Student: The target is a metazoan LYR motif-containing protein 4B-like, possibly a single domain of it, and the binder is a nanobody.

Target sequence: MAASEAKVFLSLYRQLLRESGKFSSYNFRNYFVRRVRDDFRSELASGKPVVREEFLVSARDMLALVQRQAAVGNMYAAPKMVLEKAGQATPK

Starting nanobody: EVQLVESGGGLVQAGGSLGLSCSASGLALRVAEVGWYRQAPGKQREFVARIDVDGNTDYADTVKGRFTISRDNAKNTVYLQMNSLKPEDTAVYYCSSLFEDIAEYWGQGTLVTVSS

Co-folded model of the target and the binder:
């Protein structure tokens, strides 16, 4: 029971950091990476031995937001030329 | 405020045993990797033992088979059981708590002296 909350907390941190790092925009990447680090650091330092459920809900909502915003931003970034060539069925 | 407090240090004869505790306030140890390190006079601080969130343990070669790290999440406490102590184990023992790249805390240390 308590171990599963710790695993969820750690998993959300890792997922949020990974997804925030996918922003091609330097400003978006730095903002979200910093926000994730600050939010989790504050929860760790809250004085509670148990992670608050309200924090976990908020972290999951942020994960969905970051995933959506990174996907949109990456669609407008420079395309990955190798994937475009592969999708055209190479003539060789 | 986050505090890690080590206790259980003292003087013990070679071959004896001693148990150390690391208690935390203001920090949930169960979400962090917790480690024990030691520093003998004039030497660099060295790794002793670590327990991760999943309960996996790792030990320095010099203590394997003699030392055991464990965690009691209900008491927010991590332990280091030290058996078959040698004079070379004499050091200040530090507890540390590390959560990924964002939180690293250290205790003040507890002195263990092993007499020959």
């Amino acid at each position: 029971m308590a171990a599963s909350e710790a695993k969820v907390f750690l998993s959300l941190y890792r997922q949020l950091l990974r997804e925030s790092g996918k922003f091609s925009s330097y400003n978006f990447r730095n903002y979200f990476v910093r926000r994730v680090r600050d939010d989790f650091r504050s929860e760790l330092a809250s004085g509670k031995p148990v992670v608050r459920e309200e924090f976990l809900v908020s972290a999951r909502d942020m994960l969905a937001l970051v995933q959506r915003q990174a996907a949109v931003g990456n669609m407008y970034a420079a395309p990955k030329m190798v994937l475009e060539k592969a999708g055209q069925a190479t003539p060789k | 405020e986050v505090q890690l407090v080590e206790s259980g240090g003292g003087l013990v004869q070679a071959g004896g045993s001693l148990g150390l505790s690391c208690s935390a306030s203001g920090l949930a140890l169960r979400v962090a990797e917790v480690g024990w390190y030691r520093q003998a006079p004039g030497k660099q601080r060295e790794f002793v033992a670590r327990i991760d969130v999943d309960g996996n343990t790792d030990y320095a070669d010099t203590v394997k088979g003699r030392f055991t790290i464990s965690r009691d999440n209900a008491k927010n406490t991590v332990y280091l059981q030290m058996n078959s102590l040698k004079p070379e184990d004499t050091a200040v023992y530090y507890c540390s708590s590390l959560f990924e790249d964002i939180a690293e805390y250290w205790g003040q240390g507890t002195l263990v002296t092993v007499s020959s």

Numbering is sequential along each chain, with no antibody scheme. How does this design sit?

Tutor: All structures and binding outcomes here come from computed predictions, not measurements. The nanobody lies across a helical face of the target. From CDR3, F99 and I102 cover a largely hydrophobic patch that includes target Y13 and L44, while E100 and D101 pair with target R14 and R37. CDR1 reaches target A2, E5, A6, F9, L44 and the loop residue P49. D54 in CDR2 pairs with target K7. Each trial alters the best design so far, the parent sequence.

Student: Binder V31, in CDR1, rests against target A6 and F9. Could V31->R weaken the interaction?

Tutor: Yes, it likely weakens it greatly. The variant has no reliably predicted placement on the target. A long, charged arginine probably cannot fit the nonpolar spot that valine occupies.

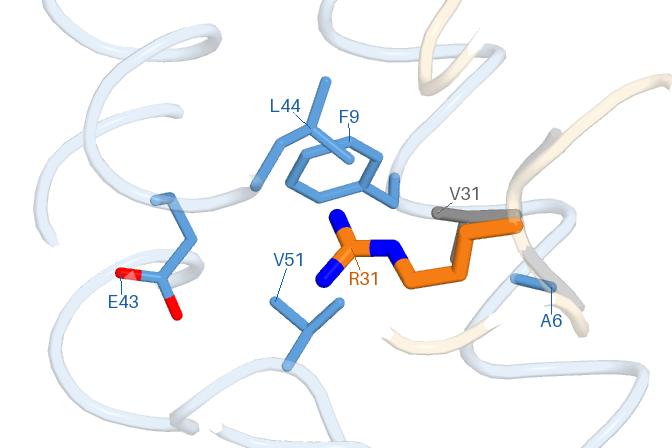
V31->R laid onto the earlier design's pose near target A6, F9 and L44, with the old side chain gray, the new one orange and target residues blue. These views use one predicted model apiece and draw its polar contacts as dashes; the text counts only contacts that most of the models share.

Student: Next door, binder A32 has no steady target contact. Is the A32->S variant predicted to be the better binder?

Tutor: Yes, predicted better, so it becomes the parent sequence. Serine only grazes target L44, and binder R30 loses its hydrogen bond to the backbone of target A2. These contacts don't explain the gain.

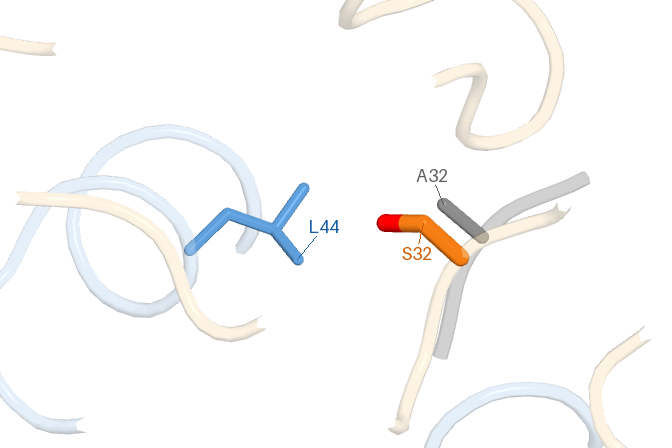
A32->S beside target L44.

Student: Binder F99, in CDR3, nestles among target F9, L10, Y13 and L44. Does F99->S weaken predicted binding?

Tutor: Yes, severely, and no convincing bound arrangement emerges. A small, polar serine presumably leaves bare the hydrophobic patch that the ring covers.

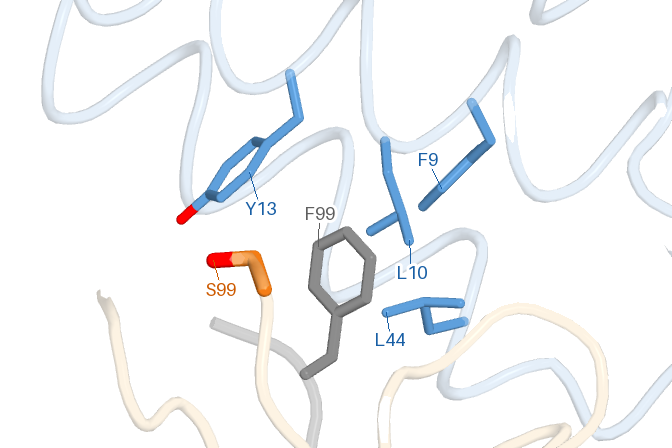
F99->S with target F9, L10, Y13 and L44.

Student: Binder E100 lies along target L10 and Y13 and forms a salt bridge with R14. Does the E100->Y variant still hold on as well?

Tutor: No, it is expected to hold on far less well, and its position on the target is uncertain. Tyrosine removes the charge that pairs with R14, and its bulky ring may also fit poorly.

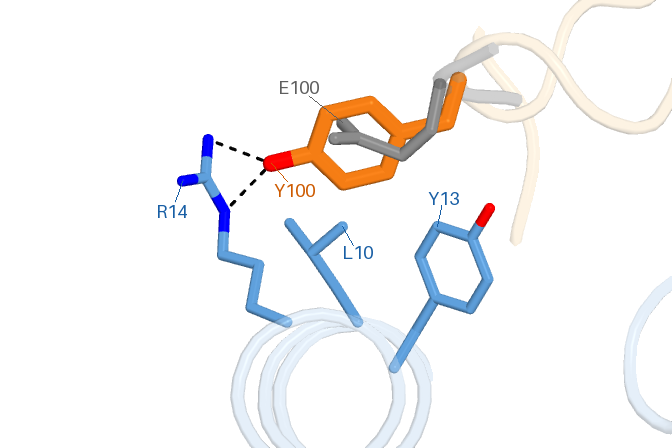
E100->Y with target L10, Y13 and R14.

Student: Binder I102 contacts target Y13, R37, F40, R41 and L44, and its backbone hydrogen-bonds to R41. Could I102->E weaken the interaction?

Tutor: Yes, it likely weakens it a great deal, leaving no dependable pose. Despite the nearby arginines, this site probably needs a nonpolar side chain of the right shape, and burying a carboxylate against Y13 and F40 would be costly.

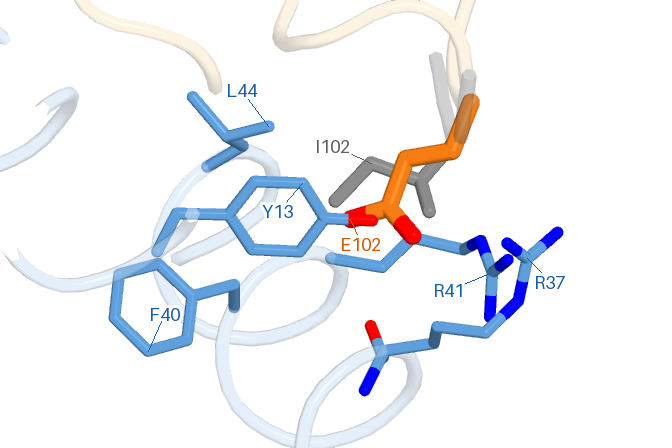
I102->E laid onto the earlier design's pose, with target Y13, R37, F40, R41 and L44.

Student: Binder L98, in CDR3, makes no consistent contact with the target. Is the L98->R variant predicted to bind better?

Tutor: No, predicted comparable, and the parent sequence stays. Arginine makes no steady contact either, which probably explains why so different a side chain is tolerated.

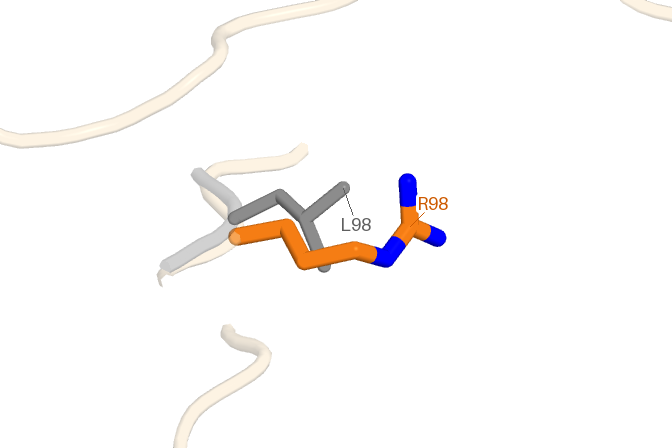
L98->R, with no target residue close enough to be drawn.

Student: Binder A28, in CDR1, touches target P49. Does A28->M weaken predicted binding?

Tutor: No, it is predicted to strengthen it greatly, and M28 joins S32 in the parent sequence. Methionine lies against target L44, K48, V50 and V51, and its backbone hydrogen-bonds to the backbone of L44. Elsewhere in the binder, R30 regains its bond to target A2, A103 meets target L44, and V2 leaves target A45. The long, flexible side chain probably fills a space between helix and loop that alanine cannot reach.

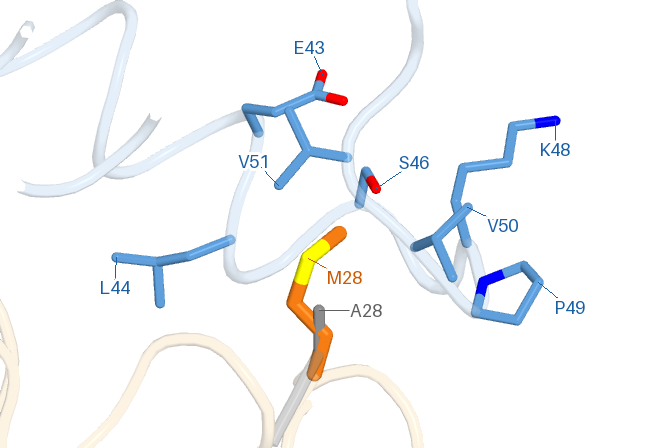
A28->M with target L44, K48, P49, V50 and V51.

Student: Binder R30 now touches target A2 and V50, hydrogen-bonds to the A2 backbone and forms a salt bridge with E5. Does the R30->N variant hold on as well?

Tutor: No, it is predicted to hold on less well. Asparagine only brushes target A2, A6 and P49. Binder M28 also trades target K48 for P49, and binder A103 leaves target L44. The likely cause is that a short, neutral side chain cannot replace arginine's reach and charge.

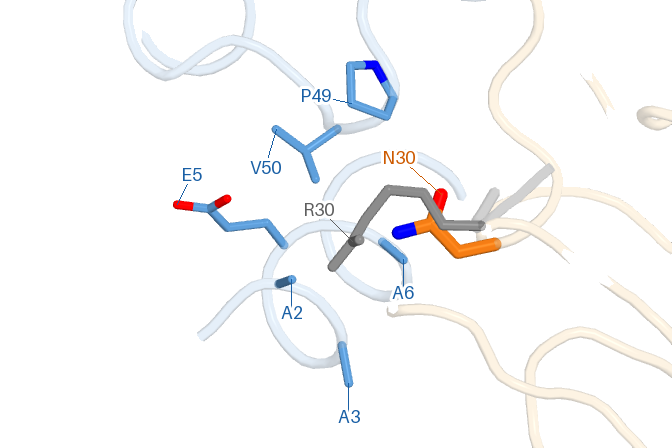
R30->N with target A2, E5, A6, P49 and V50.

Student: Binder M28 sits against target L44, K48, V50 and V51. Could M28->L weaken the interaction?

Tutor: Yes, it likely weakens it. Leucine keeps the backbone bond and the contacts with L44, V50 and V51, but meets target P49 instead of K48. Hydrophobicity alone seems insufficient, and the shorter, branched chain may follow the loop less well.

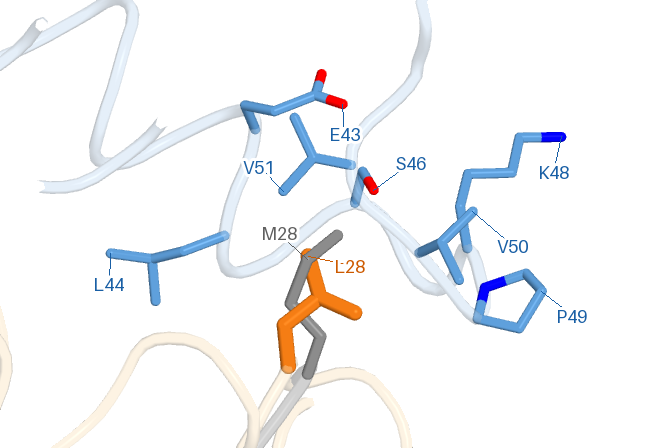
M28->L with target L44, K48, P49, V50 and V51.

Student: Binder D101 hydrogen-bonds to target Y13 and forms a salt bridge with R37. Is the D101->Q variant predicted to be the better binder?

Tutor: No, predicted worse. Glutamine holds no steady contact with the target. Although polar, it is longer and uncharged, so it apparently cannot substitute for the carboxylate.

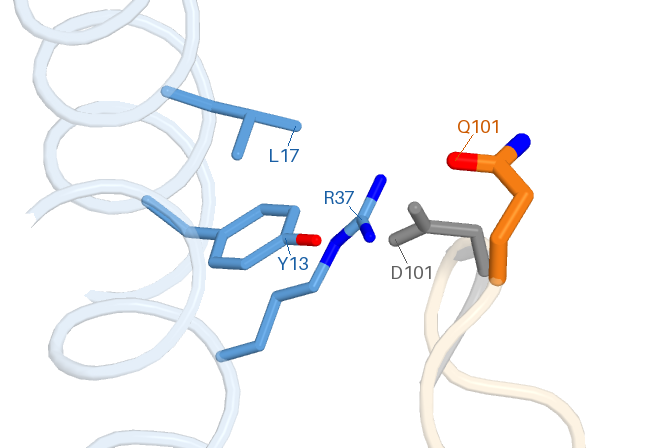
D101->Q with target Y13, L17 and R37.

Student: Binder L27, in CDR1, leans on target L44. Does L27->Y weaken predicted binding?

Tutor: Yes, it does. Tyrosine still touches L44, but the binder's other contacts with that leucine shift: V31 and I102 gain them, while M28 and A103 lose them. The larger ring may disturb the fit around L44.

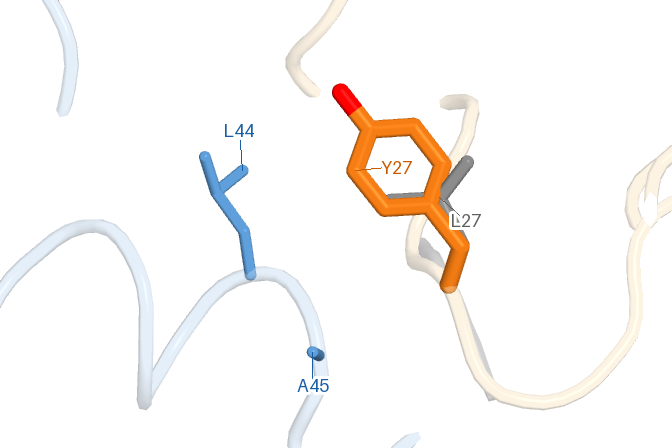
L27->Y with target L44 and A45.

Student: Back to binder E100, which touches target L10 and Y13 and pairs with R14. Does the E100->D variant still hold on as well?

Tutor: No, its predicted hold is much weaker. Aspartate keeps the salt bridge and the Y13 contact but no longer reaches L10, and binder R30 loses its grip on target A2. Taken with the tyrosine result, this suggests that glutamate's length matters along with its charge. A shorter chain may have to shift the binder to reach R14.

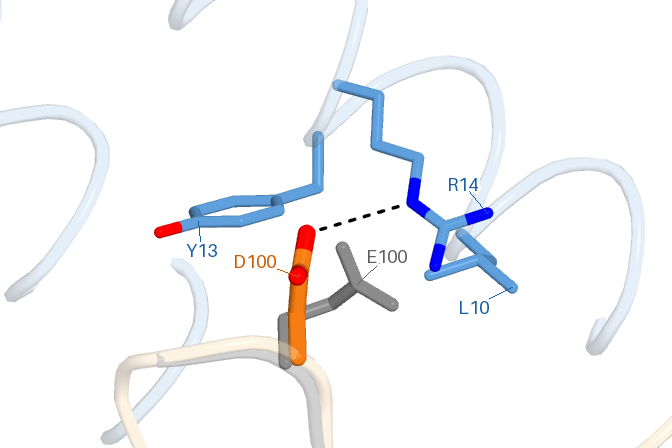
E100->D with target L10, Y13 and R14.

Student: Binder Y105, in CDR3, only skims target L44 and A45. Could Y105->F weaken the interaction?

Tutor: Unlikely; it should stay similar, and the parent sequence is unchanged. Phenylalanine has no steady target contact, so the hydroxyl and those glancing contacts seem to contribute little.

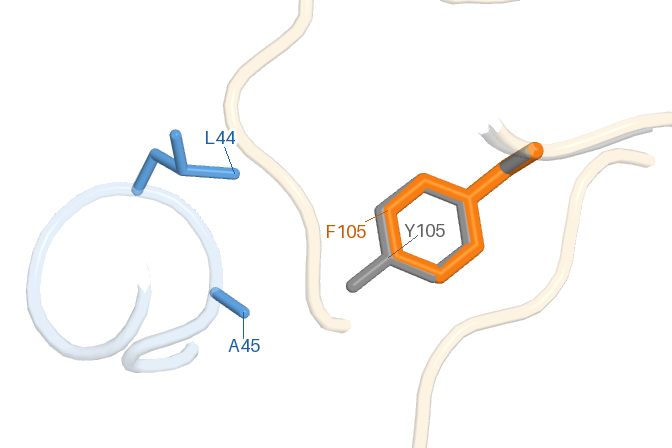
Y105->F with target L44 and A45.

Student: In the parent sequence, binder I102 touches target Y13, R37, F40 and R41, with its backbone bond to R41. Is the I102->M variant predicted to bind better?

Tutor: No, predicted far worse. Methionine touches the same residues, but the backbone bond disappears, and binder A103 loses target L44. Since glutamate also fares badly, the site seems to need both isoleucine's nonpolar character and its compact, branched shape, which may hold the backbone in position.

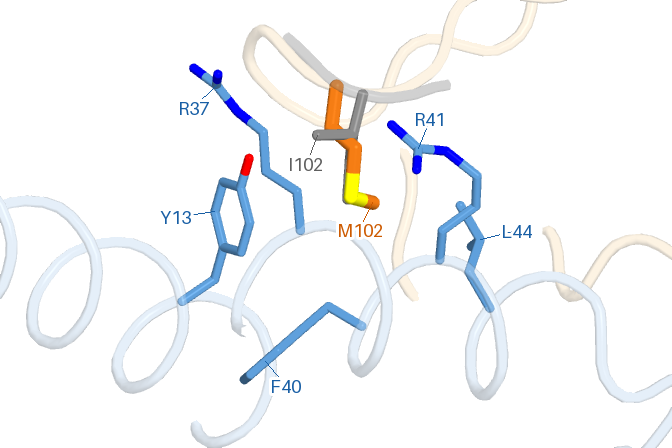
I102->M with target Y13, R37, F40, R41 and L44.

Student: Binder V53, in CDR2, now rests against target A6 and K7. Does V53->F weaken predicted binding?

Tutor: Yes, it does. The ring keeps those contacts and adds target L10, and binder V31 picks up target L44. However, binder M28 loses target K48 and binder A103 loses L44. The added bulk may nudge the nanobody out of a better fit.

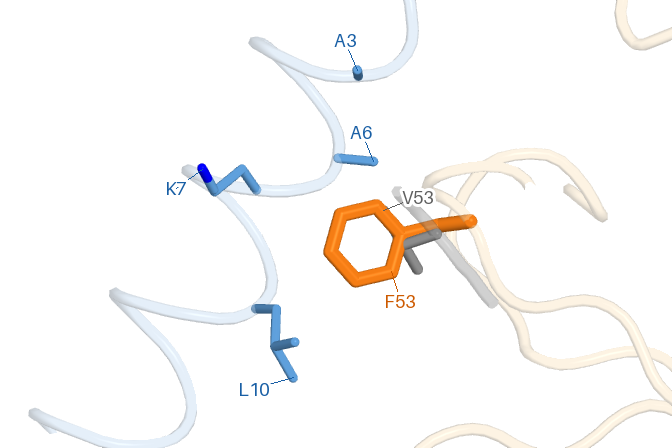
V53->F with target A6, K7 and L10.

Student: Consider binder M28 again, with its backbone bond to target L44 and its contacts from there to K48, V50 and V51. Does the M28->Y variant hold on as well?

Tutor: No, it is expected to hold on far less well. Tyrosine touches target P49, V50 and V51 but loses K48 and L44, including the backbone bond. Binder R30 also loses its hydrogen bond to target A2 and its salt bridge with E5, and binder V53 leaves target A6. A rigid ring probably displaces CDR1. Of the residues tried here, methionine seems to combine reach and flexibility best.

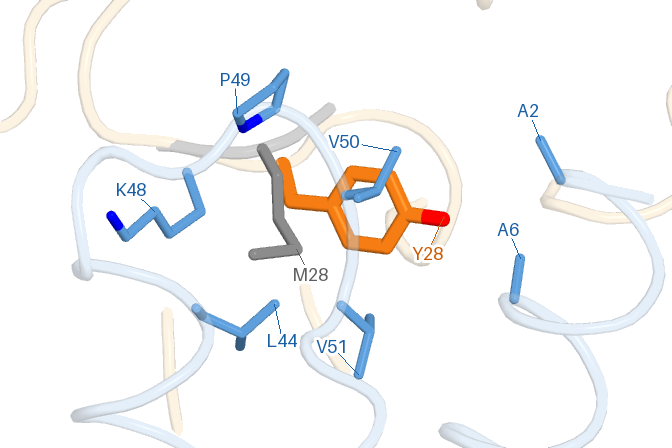
M28->Y with target L44, K48, P49, V50 and V51.

Student: And binder D101, bonded to target Y13 and R37: could D101->L weaken the interaction?

Tutor: Yes, it likely weakens it sharply. Leucine makes no steady target contact, and binder I102 loses target F40. Like glutamine, it gives up both of aspartate's interactions. Placing a nonpolar group in this polar spot, and unsettling its neighbor, may explain the larger loss.

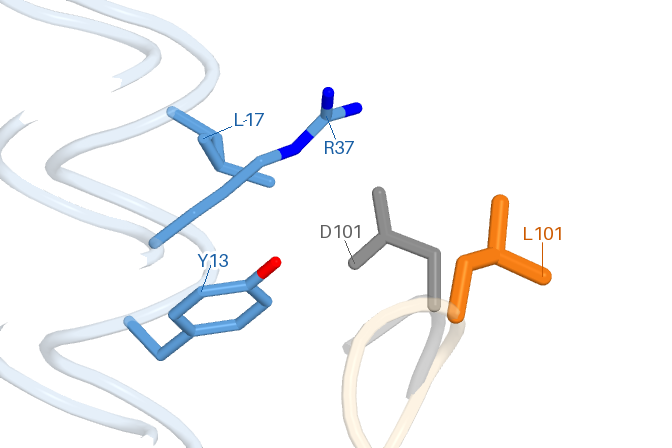
D101->L with target Y13, L17 and R37.

Student: Which design comes out best overall?

Tutor: The one carrying A32->S and A28->M. It is predicted to bind far better than the starting design, although confidence in its modelled interface is only moderate.

Final nanobody: EVQLVESGGGLVQAGGSLGLSCSASGLMLRVSEVGWYRQAPGKQREFVARIDVDGNTDYADTVKGRFTISRDNAKNTVYLQMNSLKPEDTAVYYCSSLFEDIAEYWGQGTLVTVSS

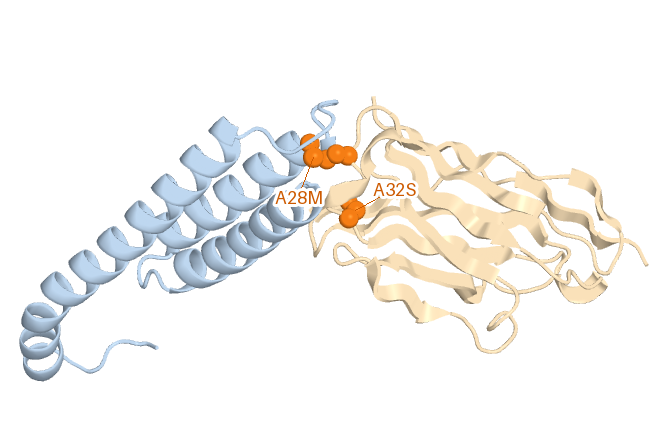
The whole final complex, with the target pale blue, the binder pale orange and the side chains that differ from the start as orange spheres.

Student: So what does this target want from a binder?

Tutor: The predictions favor a closely fitted hydrophobic center bordered by matched charges. In CDR3, that means a large nonpolar ring at F99, over target F9, L10, Y13 and L44, and a branched isoleucine at 102, beside target F40 and R41. They favor glutamate at binder position 100 for target R14, and aspartate at 101 for target Y13 and R37.

In CDR1, they favor a flexible methionine at 28, reaching from target L44 into the following loop, a long, positive arginine at 30 for target E5, and a small nonpolar residue at 31. Serine at 32 helps for unclear reasons. Binder positions 98 and 105 tolerate the replacements tried.

The predictions argue against charges at binder positions 31 and 102, a small polar residue at 99, aromatic bulk at 27, 28, 53 or 100, and removing the charge at 30 or 101. Even mild replacements such as E100->D and I102->M weaken predicted binding greatly, so length and shape appear to matter here as well as chemical class.